# Side-chain swaps in an antibody Fv designed against translation initiation factor 2D

The binder covered a largely helical surface of translation initiation factor 2D from Tetraselmis sp. GSL018, where an arginine-rich stretch lay beside a mix of polar, hydrophobic and acidic residues. All structures and effects on binding were computed predictions, not measurements.

Target sequence: MLPQQLISRGSVRVLKKGNLSPISIQTKKRQGNKKVTCVVGLETFAVDPKQFANRVQRRFACSASYDELEGSKNKNHYEIVIQGDKATQIAHLLMDDYGVPQKFISNADACSRKGK

Starting Fv: VH: QVQLQQSDAELVKPGASVKISCKASGYTFTEESIHWVKQKPEQGLEWIGYIRNRNGETKYNEKFKGKATLTADKSSSTAYMQLNSLTSEDSAVYFCKMTVPAYWGQGTTLTVSS VL: DIVMTQSQKFMSTSLGNRVSVTCKASQNVKKFFAWFQQKPGQSPKTLIYSADVRASGVPDRFTGSGSGTDFTLTINNVQSEDLAEYFCQQDLSEPHTFGGGTKLEIK

Predicted structure:
């Protein structure tokens, strides 16, 4: 069991003991049968949701937005919603440019097609 | 609009060192990672390593540890690769590139000759 | 290290034909996979990234397919400007590795 850590800019800081929550990437269908890619958990790795959404838009020529998740347990937790099926590209970006280890990325191709 | 402009071809003697530059223009240099690739005729492409510009973190293919040193200068939006203790085996074309989707520099030819 | 194998080093075809270039990974690389085109004296150009996504400016006669260990670049309606060497690459696992290349020629 890994201690809870804050991973920032490819560096790891140990903040307290516990499991480090992975980033979840899921492709979902939305209105009009369009696909979107939803990303949660960026905060564990100190990835700024606004900067990330803007970067995704520039890198992949798509729209992306961020919103704070609802519920008291989700304060300061954000969901990034990205146009299209971008799960692989997002995982790639997180690994290469943000230094997120692969084991901390839950990819939609593996985990949650059409899941809740 | 991302462009990677590499320094000019080099002709150097064995035992010397060389520093190849890769200047980025376009979007934000500090948010990118720069990868370096070696290409010899008939031997294909080899990944040397990368530098993550945001924090200076580097990773090297084990084969190139001690041979290559990767650095970046944020103020000039330029990444560098220094190659040390040059031999004829280091004669190659060297590319910088960004990752997904990859944008490649034009290449820098290094010739090591006595 | 993940070995990327392009079993055909040379391929010949005629203008207008369809060709397929194959690449096998020694381990599962999911879709962390790209195809590059390289003409003599030039840098590589990205054709396909994420296994099946065409890069900007690449004609739709180029298609990528596959996931895991078996990948294919298909070129429909081959044109004279498609004469080049084609390389595959995985970038899931470090060191990132390339295939040996496939040179495409026209009869």
């Amino acid at each position: 069991m890994l201690p809870q850590q804050l991973i920032s800019r490819g560096s790891v800081r140990v903040l307290k003991k516990g499991n480090l929550s992975p980033i979840s990437i899921q492709t979902k269908k939305r209105q009009g049968n369009k696909k979107v890619t939803c990303v949660v958990g960026l905060e564990t790795f100190a990835v700024d949701p606004k900067q990330f959404a803007n970067r995704v838009q520039r890198r992949f020529a798509c729209s992306a937005s961020y919103d704070e998740l609802e519920g008291s347990k989700n304060k300061n937790h954000y969901e990034i919603v990205i146009q299209g099926d971008k799960a692989t590209q997002i995982a790639h970006l997180l690994m290469d440019d943000y230094g997120v280890p692969q084991k901390f990325i839950s990819n939609a191709d593996a985990c949650s097609r059409k899941g809740k | 609009q991302v462009q990677l402009q590499q320094s000019d071809a080099e002709l150097v003697k064995p035992g010397a060192s060389v520093k190849i530059s890769c200047k980025a223009s376009g979007y934000t240099f500090t948010e990118e990672s720069i990868h370096w690739v070696k290409q010899k005729p008939e031997q294909g492409l080899e990944w040397i390593g990368y530098i993550r510009n945001r924090n200076g973190e580097t990773k090297y293919n084990e084969k190139f540890k001690g041979k290559a040193t990767l650095t970046a200068d944020k103020s000039s939006s330029t990444a560098y690769m220094q190659l040390n203790s040059l031999t004829s085996e280091d004669s190659a074309v060297y590319f910088c590139k960004m990752t997904v989707p990859a944008y490649w520099g034009q290449g820098t030819t290094l010739t090591v000759s006595s | 290290d993940i070995v990327m194998t392009q079993s055909q080093k040379f391929m010949s075809t005629s203008l207008g034909n369809r060709v397929s270039v194959t690449c096998k990974a020694s381990q599962n690389v999911k879709k962390f996979f790209a195809w590059f085109q390289q003409k003599p004296g030039q840098s590589p150009k990205t054709l396909i990234y994420s296994a099946d996504v065409r890069a900007s400016g690449v004609p739709d006669r180029f298609t990528g397919s596959g996931s895991g260990t078996d990948f294919t670049l298909t070129i429909n309606n081959v044109q004279s400007e498609d004469l080049a060497e084609y390389f595959c690459q995985q970038d899931l696992s470090e060191p990132h590795t390339f295939g040996g290349g496939t040179k495409l020629e026209i009869k």

Binder residues carry H: for the heavy chain or L: for the light chain, and target residues have no prefix. Numbering is sequential along each chain. Each trial was compared with the parent, the best design up to that point.

## Trial 1

With phenylalanine in place of H:Thr99, the call was for far weaker predicted binding. This CDR-H3 threonine had rested against Asp96, whereas the variant could not be placed reliably on the target. A bulky nonpolar ring probably fitted poorly beside the carboxylate.

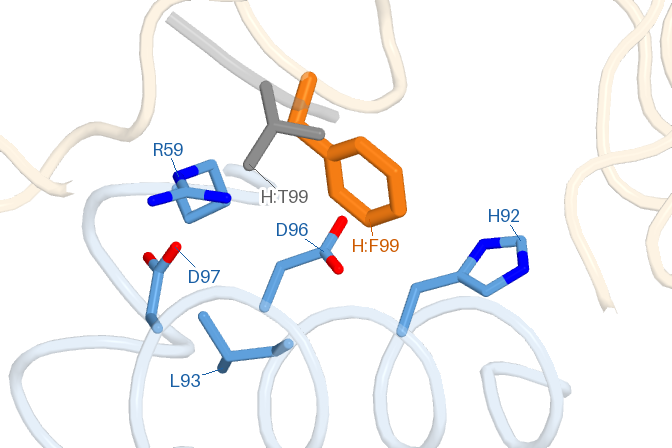
Phenylalanine in place of H:Thr99 near Arg59, His92, Asp96 and Asp97, with the old side chain gray, the new one orange and target residues blue. These views use one predicted model apiece and draw its polar contacts as dashes; the text goes by what most predictions agree on, which may be fewer bonds.

## Trial 2

Isoleucine in place of both H:Asn55 and H:Glu57 had a strongly unfavorable predicted effect. In CDR-H2, the asparagine had hydrogen-bonded to the Arg9 backbone, and the glutamate had grazed Arg9 and Gly10. Isoleucine side chains cannot hydrogen-bond, but the variant's placement was uncertain and neither swap could be singled out.

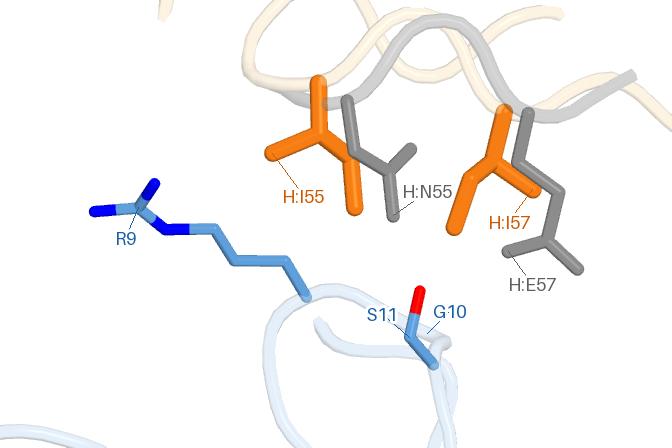
Isoleucine in place of H:Asn55 and H:Glu57, overlaid on the parent's pose near Arg9, Gly10 and Ser11.

## Trial 3

Histidine in place of H:Arg52 was predicted to give a far looser binder. The arginine had hydrogen-bonded to the Asp96 backbone and lain against Asp97. No dependable pose emerged for the variant, perhaps because the shorter, mostly neutral histidine could not serve this acidic patch.

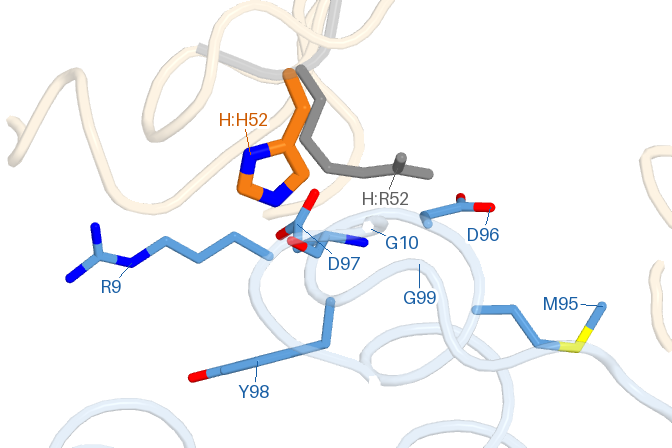
Histidine in place of H:Arg52, overlaid on the parent's pose near Met95, Asp96, Asp97 and Tyr98.

## Trial 4

In the calculations, valine in place of H:Arg54 weakened binding greatly. The long arginine side chain had lain against Tyr98, which a short, branched valine might not reach. The variant's own contacts could not be established.

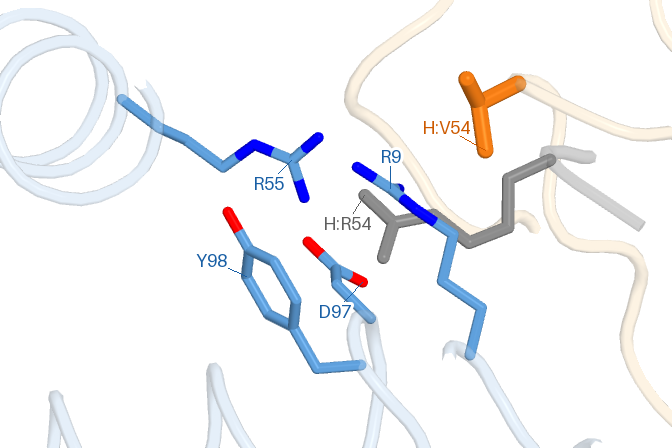
Valine in place of H:Arg54 near Arg9, Arg55, Asp97 and Tyr98.

## Trial 5

With isoleucine in place of H:Thr58 and asparagine in place of L:Ala55, the modelled interaction gained strength. Neither position made a lasting target contact before or after, so the contacts did not explain the gain, and neither swap could be credited alone. Both were carried forward.

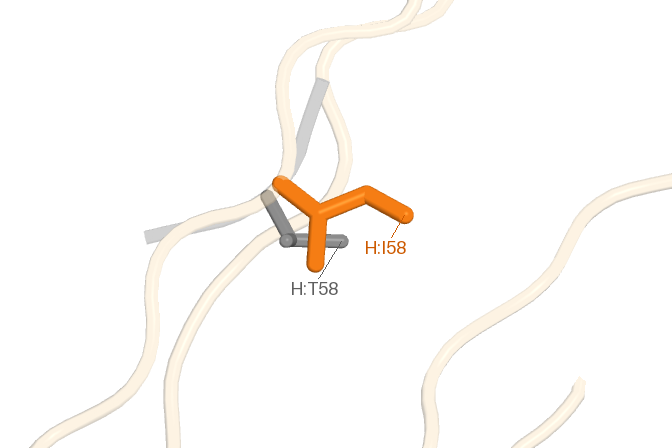
Isoleucine in place of H:Thr58, with no target residue close enough to be drawn.

## Trial 6

On the new parent, phenylalanine in place of H:Thr99 left predicted affinity severely compromised. The threonine had only brushed Asp96, yet the variant again lacked a trustworthy pose. This suggested that the ring's bulk mattered more than the lost contact.

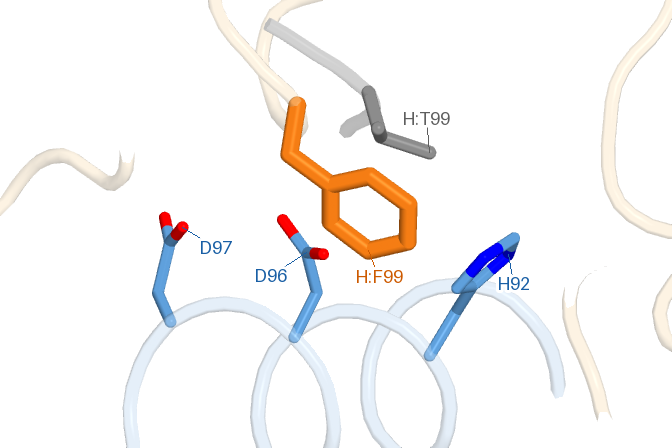
Phenylalanine in place of H:Thr99, overlaid on the parent's pose near His92, Asp96 and Asp97.

## Trial 7

For leucine in place of H:Glu57, predicted binding went down. The glutamate had made no persistent contact, and the leucine merely grazed Asp96, but the binder shifted. New hydrogen bonds joined H:Glu31 to Arg59 and H:Tyr50 to Asp96. These apparently failed to offset the loss of the H:Glu32 salt bridge with Arg55 and of H:Ser33 bonds to Asp96 and Asp97, while H:Arg54 came near the like-charged Arg55.

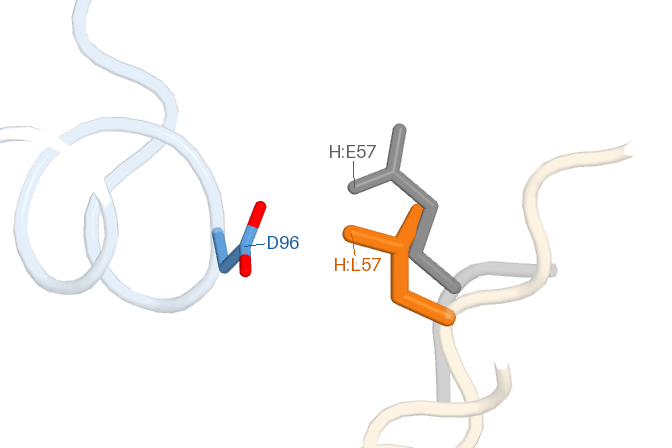
Leucine in place of H:Glu57 near Asp96, with the parent overlaid on the new pose.

## Trial 8

Glycine in place of L:Asp91 had a favorable predicted effect. The CDR-L3 aspartate had touched and hydrogen-bonded to His92, which the glycine only skimmed. H:His35 lost a hydrogen bond to Asp96, but H:Thr99 settled against Asp96 and H:Pro101 against Phe60. Removing bulk and negative charge near the acidic patch may have let CDR-H3 sit better. The swap was kept.

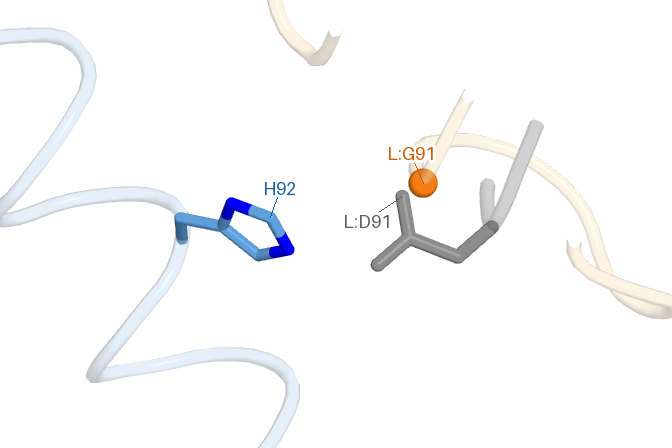
Glycine in place of L:Asp91 beside His92.

## Trial 9

Phenylalanine in place of H:Thr99, now alongside L:Gly91, was predicted to bind more loosely than the parent. The threonine had fitted against His92 and Asp96 and hydrogen-bonded to Asp97. The ring made only glancing contact with the first two and had no hydroxyl for the third. Despite some new contacts elsewhere, H:Ser33 also lost a bond to Asp97, consistent with a site suited to a small polar residue.

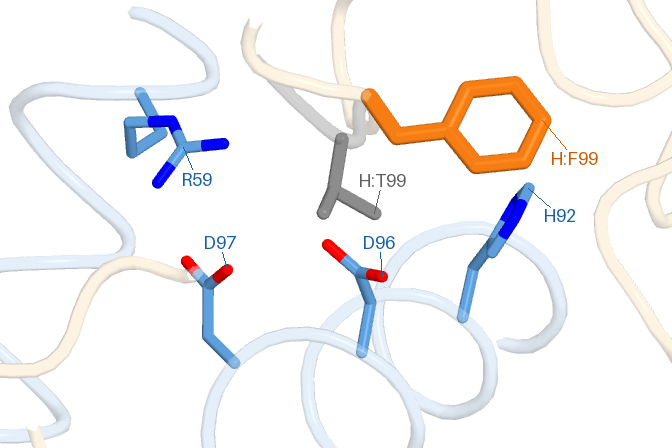
Phenylalanine in place of H:Thr99 among Arg59, His92, Asp96 and Asp97.

## Trial 10

Tyrosine in place of L:Leu92 weakened computed binding. The leucine had lightly touched Met95 and Gln102. The tyrosine kept only the faint Gln102 contact, and L:Lys31 came away from Thr88, so the larger ring seemed to add nothing useful.

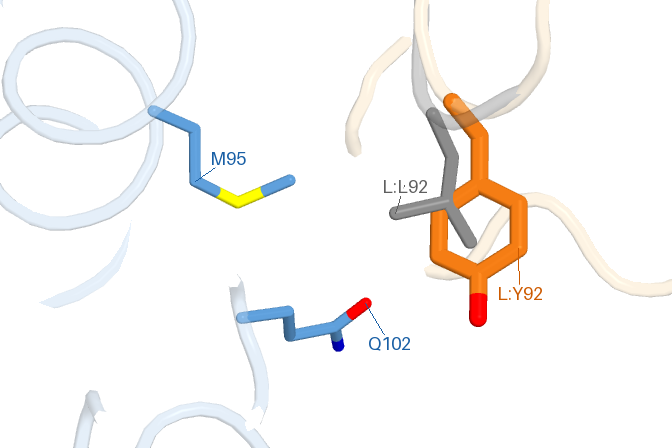
Tyrosine in place of L:Leu92 near Met95 and Gln102.

## Trial 11

With phenylalanine in place of H:Val100, the modelled interaction lost strength. The ring preserved the valine's His92 contact and backbone hydrogen bond to Arg59, and also reached Phe60 and Leu93. However, H:Thr99 lost contact with Asp96, H:Pro101 with Phe60 and H:Asn55 with Arg9. The added hydrophobic contact probably came at the expense of the surrounding fit.

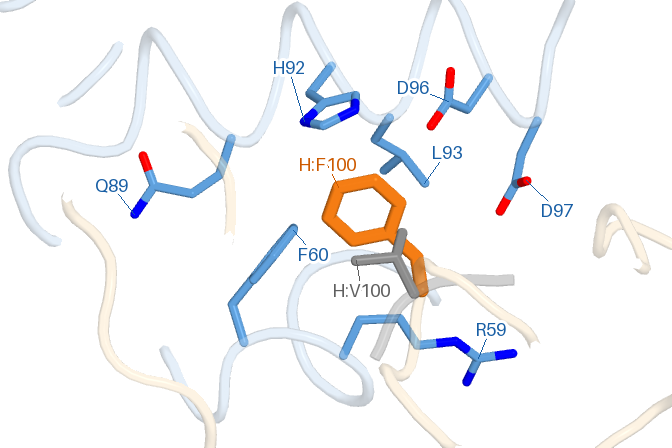
Phenylalanine in place of H:Val100 among Arg59, Phe60, His92 and Leu93.

## Trial 12

Aspartate in place of H:Glu32, together with tyrosine in place of L:Leu92, severely compromised predicted affinity. The aspartate retained the salt bridges with Arg55 and Arg59 and remained near Asp97, while the tyrosine lay against Gln102 but lost the leucine's light touch on Met95. Other contacts were both gained and lost, without a clear explanation for so large a drop. Because tyrosine alone had cost less, the shorter acid probably contributed, at least in this combination.

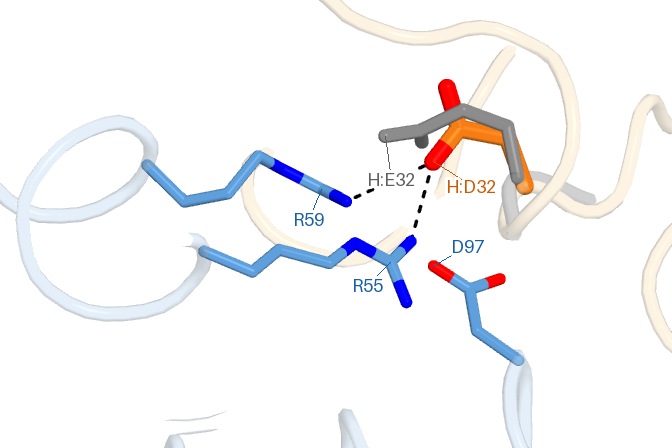
Aspartate in place of H:Glu32 near Arg55, Arg59 and Asp97.

## Trial 13

For lysine in place of L:His96, predicted binding went up. The histidine had scarcely reached the target's Asp96, whereas the longer, positively charged lysine formed a salt bridge with it. This pairing apparently outweighed the approach of L:Glu94 to the same aspartate and the loss of the L:Lys31 contact with Thr88. The swap entered the parent.

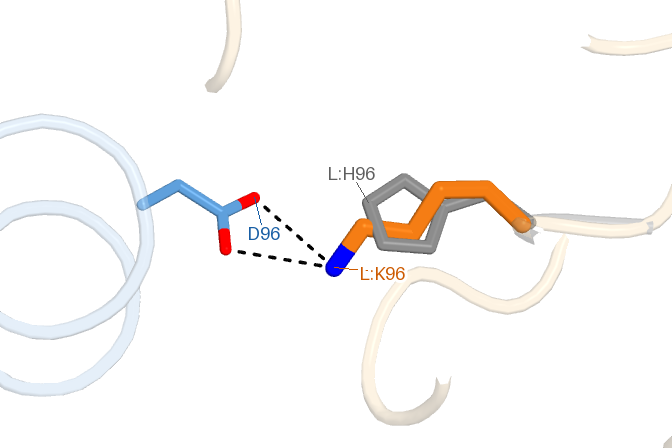
Lysine in place of L:His96 beside the target's Asp96.

## Trial 14

Arginine in place of H:Gly56 had essentially no predicted effect. Neither residue engaged the target consistently, so the added charge seemed to have no partner. The parent was retained.

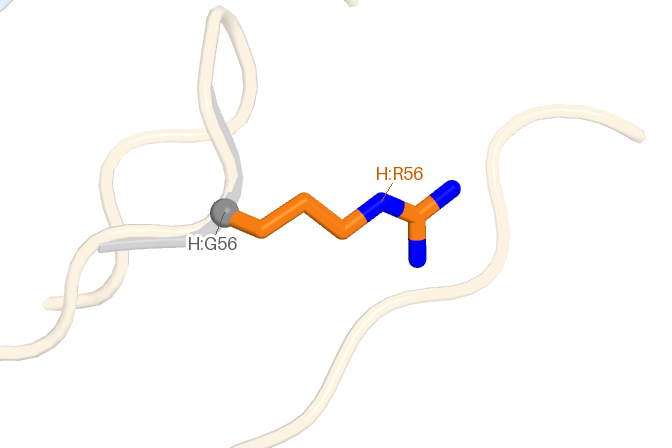
Arginine in place of H:Gly56, with no target residue close enough to be drawn.

## Trial 15

Methionine in place of H:Arg54 was predicted to give a looser binder. It kept the Tyr98 contact but lost the arginine's hydrogen bond to the Ala46 backbone. Together with the earlier valine result, this suggested that both length and a polar tip were useful here.

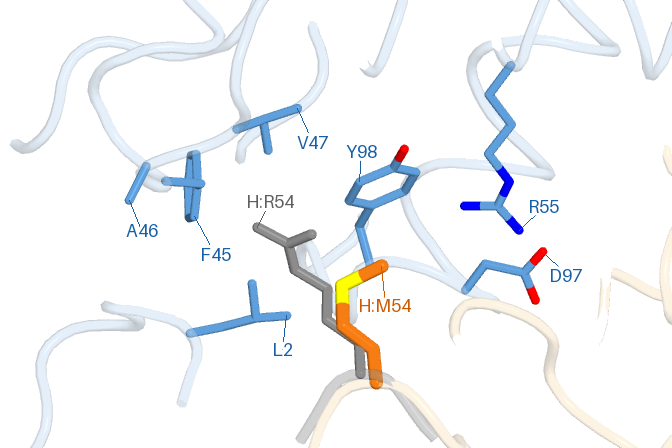
Methionine in place of H:Arg54 near Phe45, Ala46, Val47 and Tyr98.

## Trial 16

Histidine in place of L:Tyr49 left computed binding about the same. The framework tyrosine had touched Phe60 and Gln89, and the smaller ring kept only Gln89, suggesting that this Phe60 contact was dispensable. The swap was not adopted.

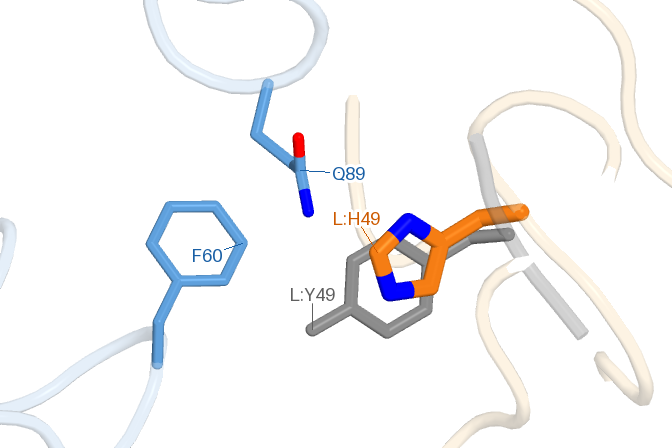
Histidine in place of L:Tyr49 near Phe60 and Gln89.

## Trial 17

With aspartate in place of H:Pro101, the modelled interaction lost much of its strength. The proline had nestled against Arg59 and Phe60. The aspartate formed a salt bridge with Arg59 but left Phe60, and the backbone hydrogen bond to Arg59 passed from H:Val100 to H:Thr99. Proline's rigidity and nonpolar ring were probably worth more than the new charge pair.

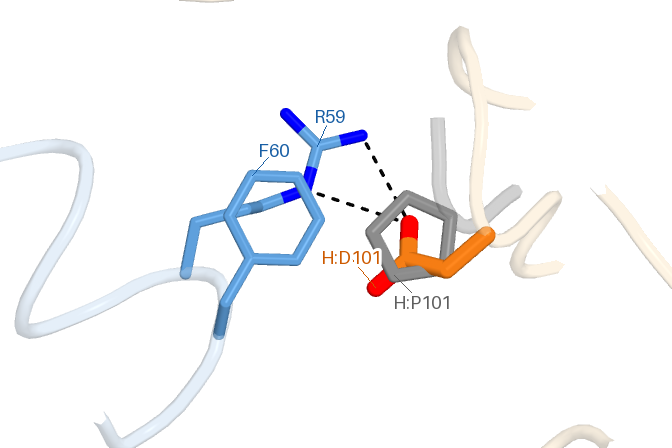
Aspartate in place of H:Pro101 beside Arg59 and Phe60.

## The best design and what the target favors

The best design came from trial 13 and carried H:Ile58, L:Asn55, L:Gly91 and L:Lys96. It had a confidently modelled interface and was predicted to bind far better than the starting Fv.

Final Fv: VH: QVQLQQSDAELVKPGASVKISCKASGYTFTEESIHWVKQKPEQGLEWIGYIRNRNGEIKYNEKFKGKATLTADKSSSTAYMQLNSLTSEDSAVYFCKMTVPAYWGQGTTLTVSS VL: DIVMTQSQKFMSTSLGNRVSVTCKASQNVKKFFAWFQQKPGQSPKTLIYSADVRNSGVPDRFTGSGSGTDFTLTINNVQSEDLAEYFCQQGLSEPKTFGGGTKLEIK

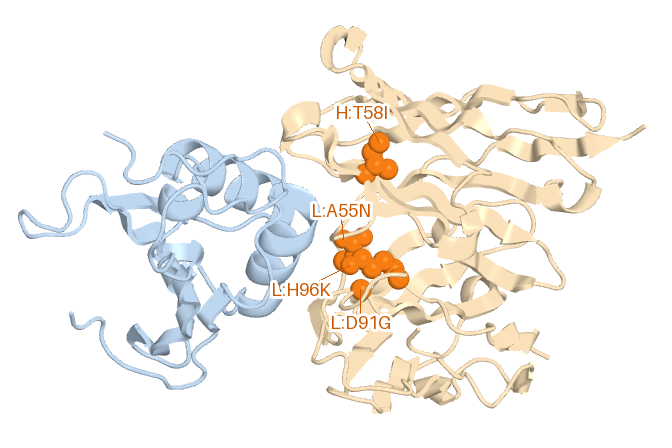
The final complex, with the target pale blue, the binder pale orange and side chains that differ from the start as orange spheres.

The predictions favored long basic residues and small hydroxyl groups around the target's acidic patch. L:Lys96 paired with Asp96, H:Arg52 bonded to the backbone of Met95 and Asp96, and H:Ser33 and H:Thr99 bonded to Asp97. Nearby, H:Arg54 spanned Tyr98 and the Ala46 backbone. The basic patch of Arg55 and Arg59 was met by a glutamate, H:Glu32.

Around Phe60, His92 and Leu93, the predictions favored compact nonpolar residues at H:Val100 and H:Pro101. Glycine was preferred to aspartate at L:91, where the backbone bonded to His92 in the final model, and L:Phe32 covered Thr88, Ala91, His92 and Met95.

The swaps to avoid, by these predictions, were aromatic rings at H:99, H:100 or L:92, shorter or uncharged replacements for the two CDR-H2 arginines, leucine at H:57 and aspartate at H:101. A new contact tended to disappoint when it disturbed those around it.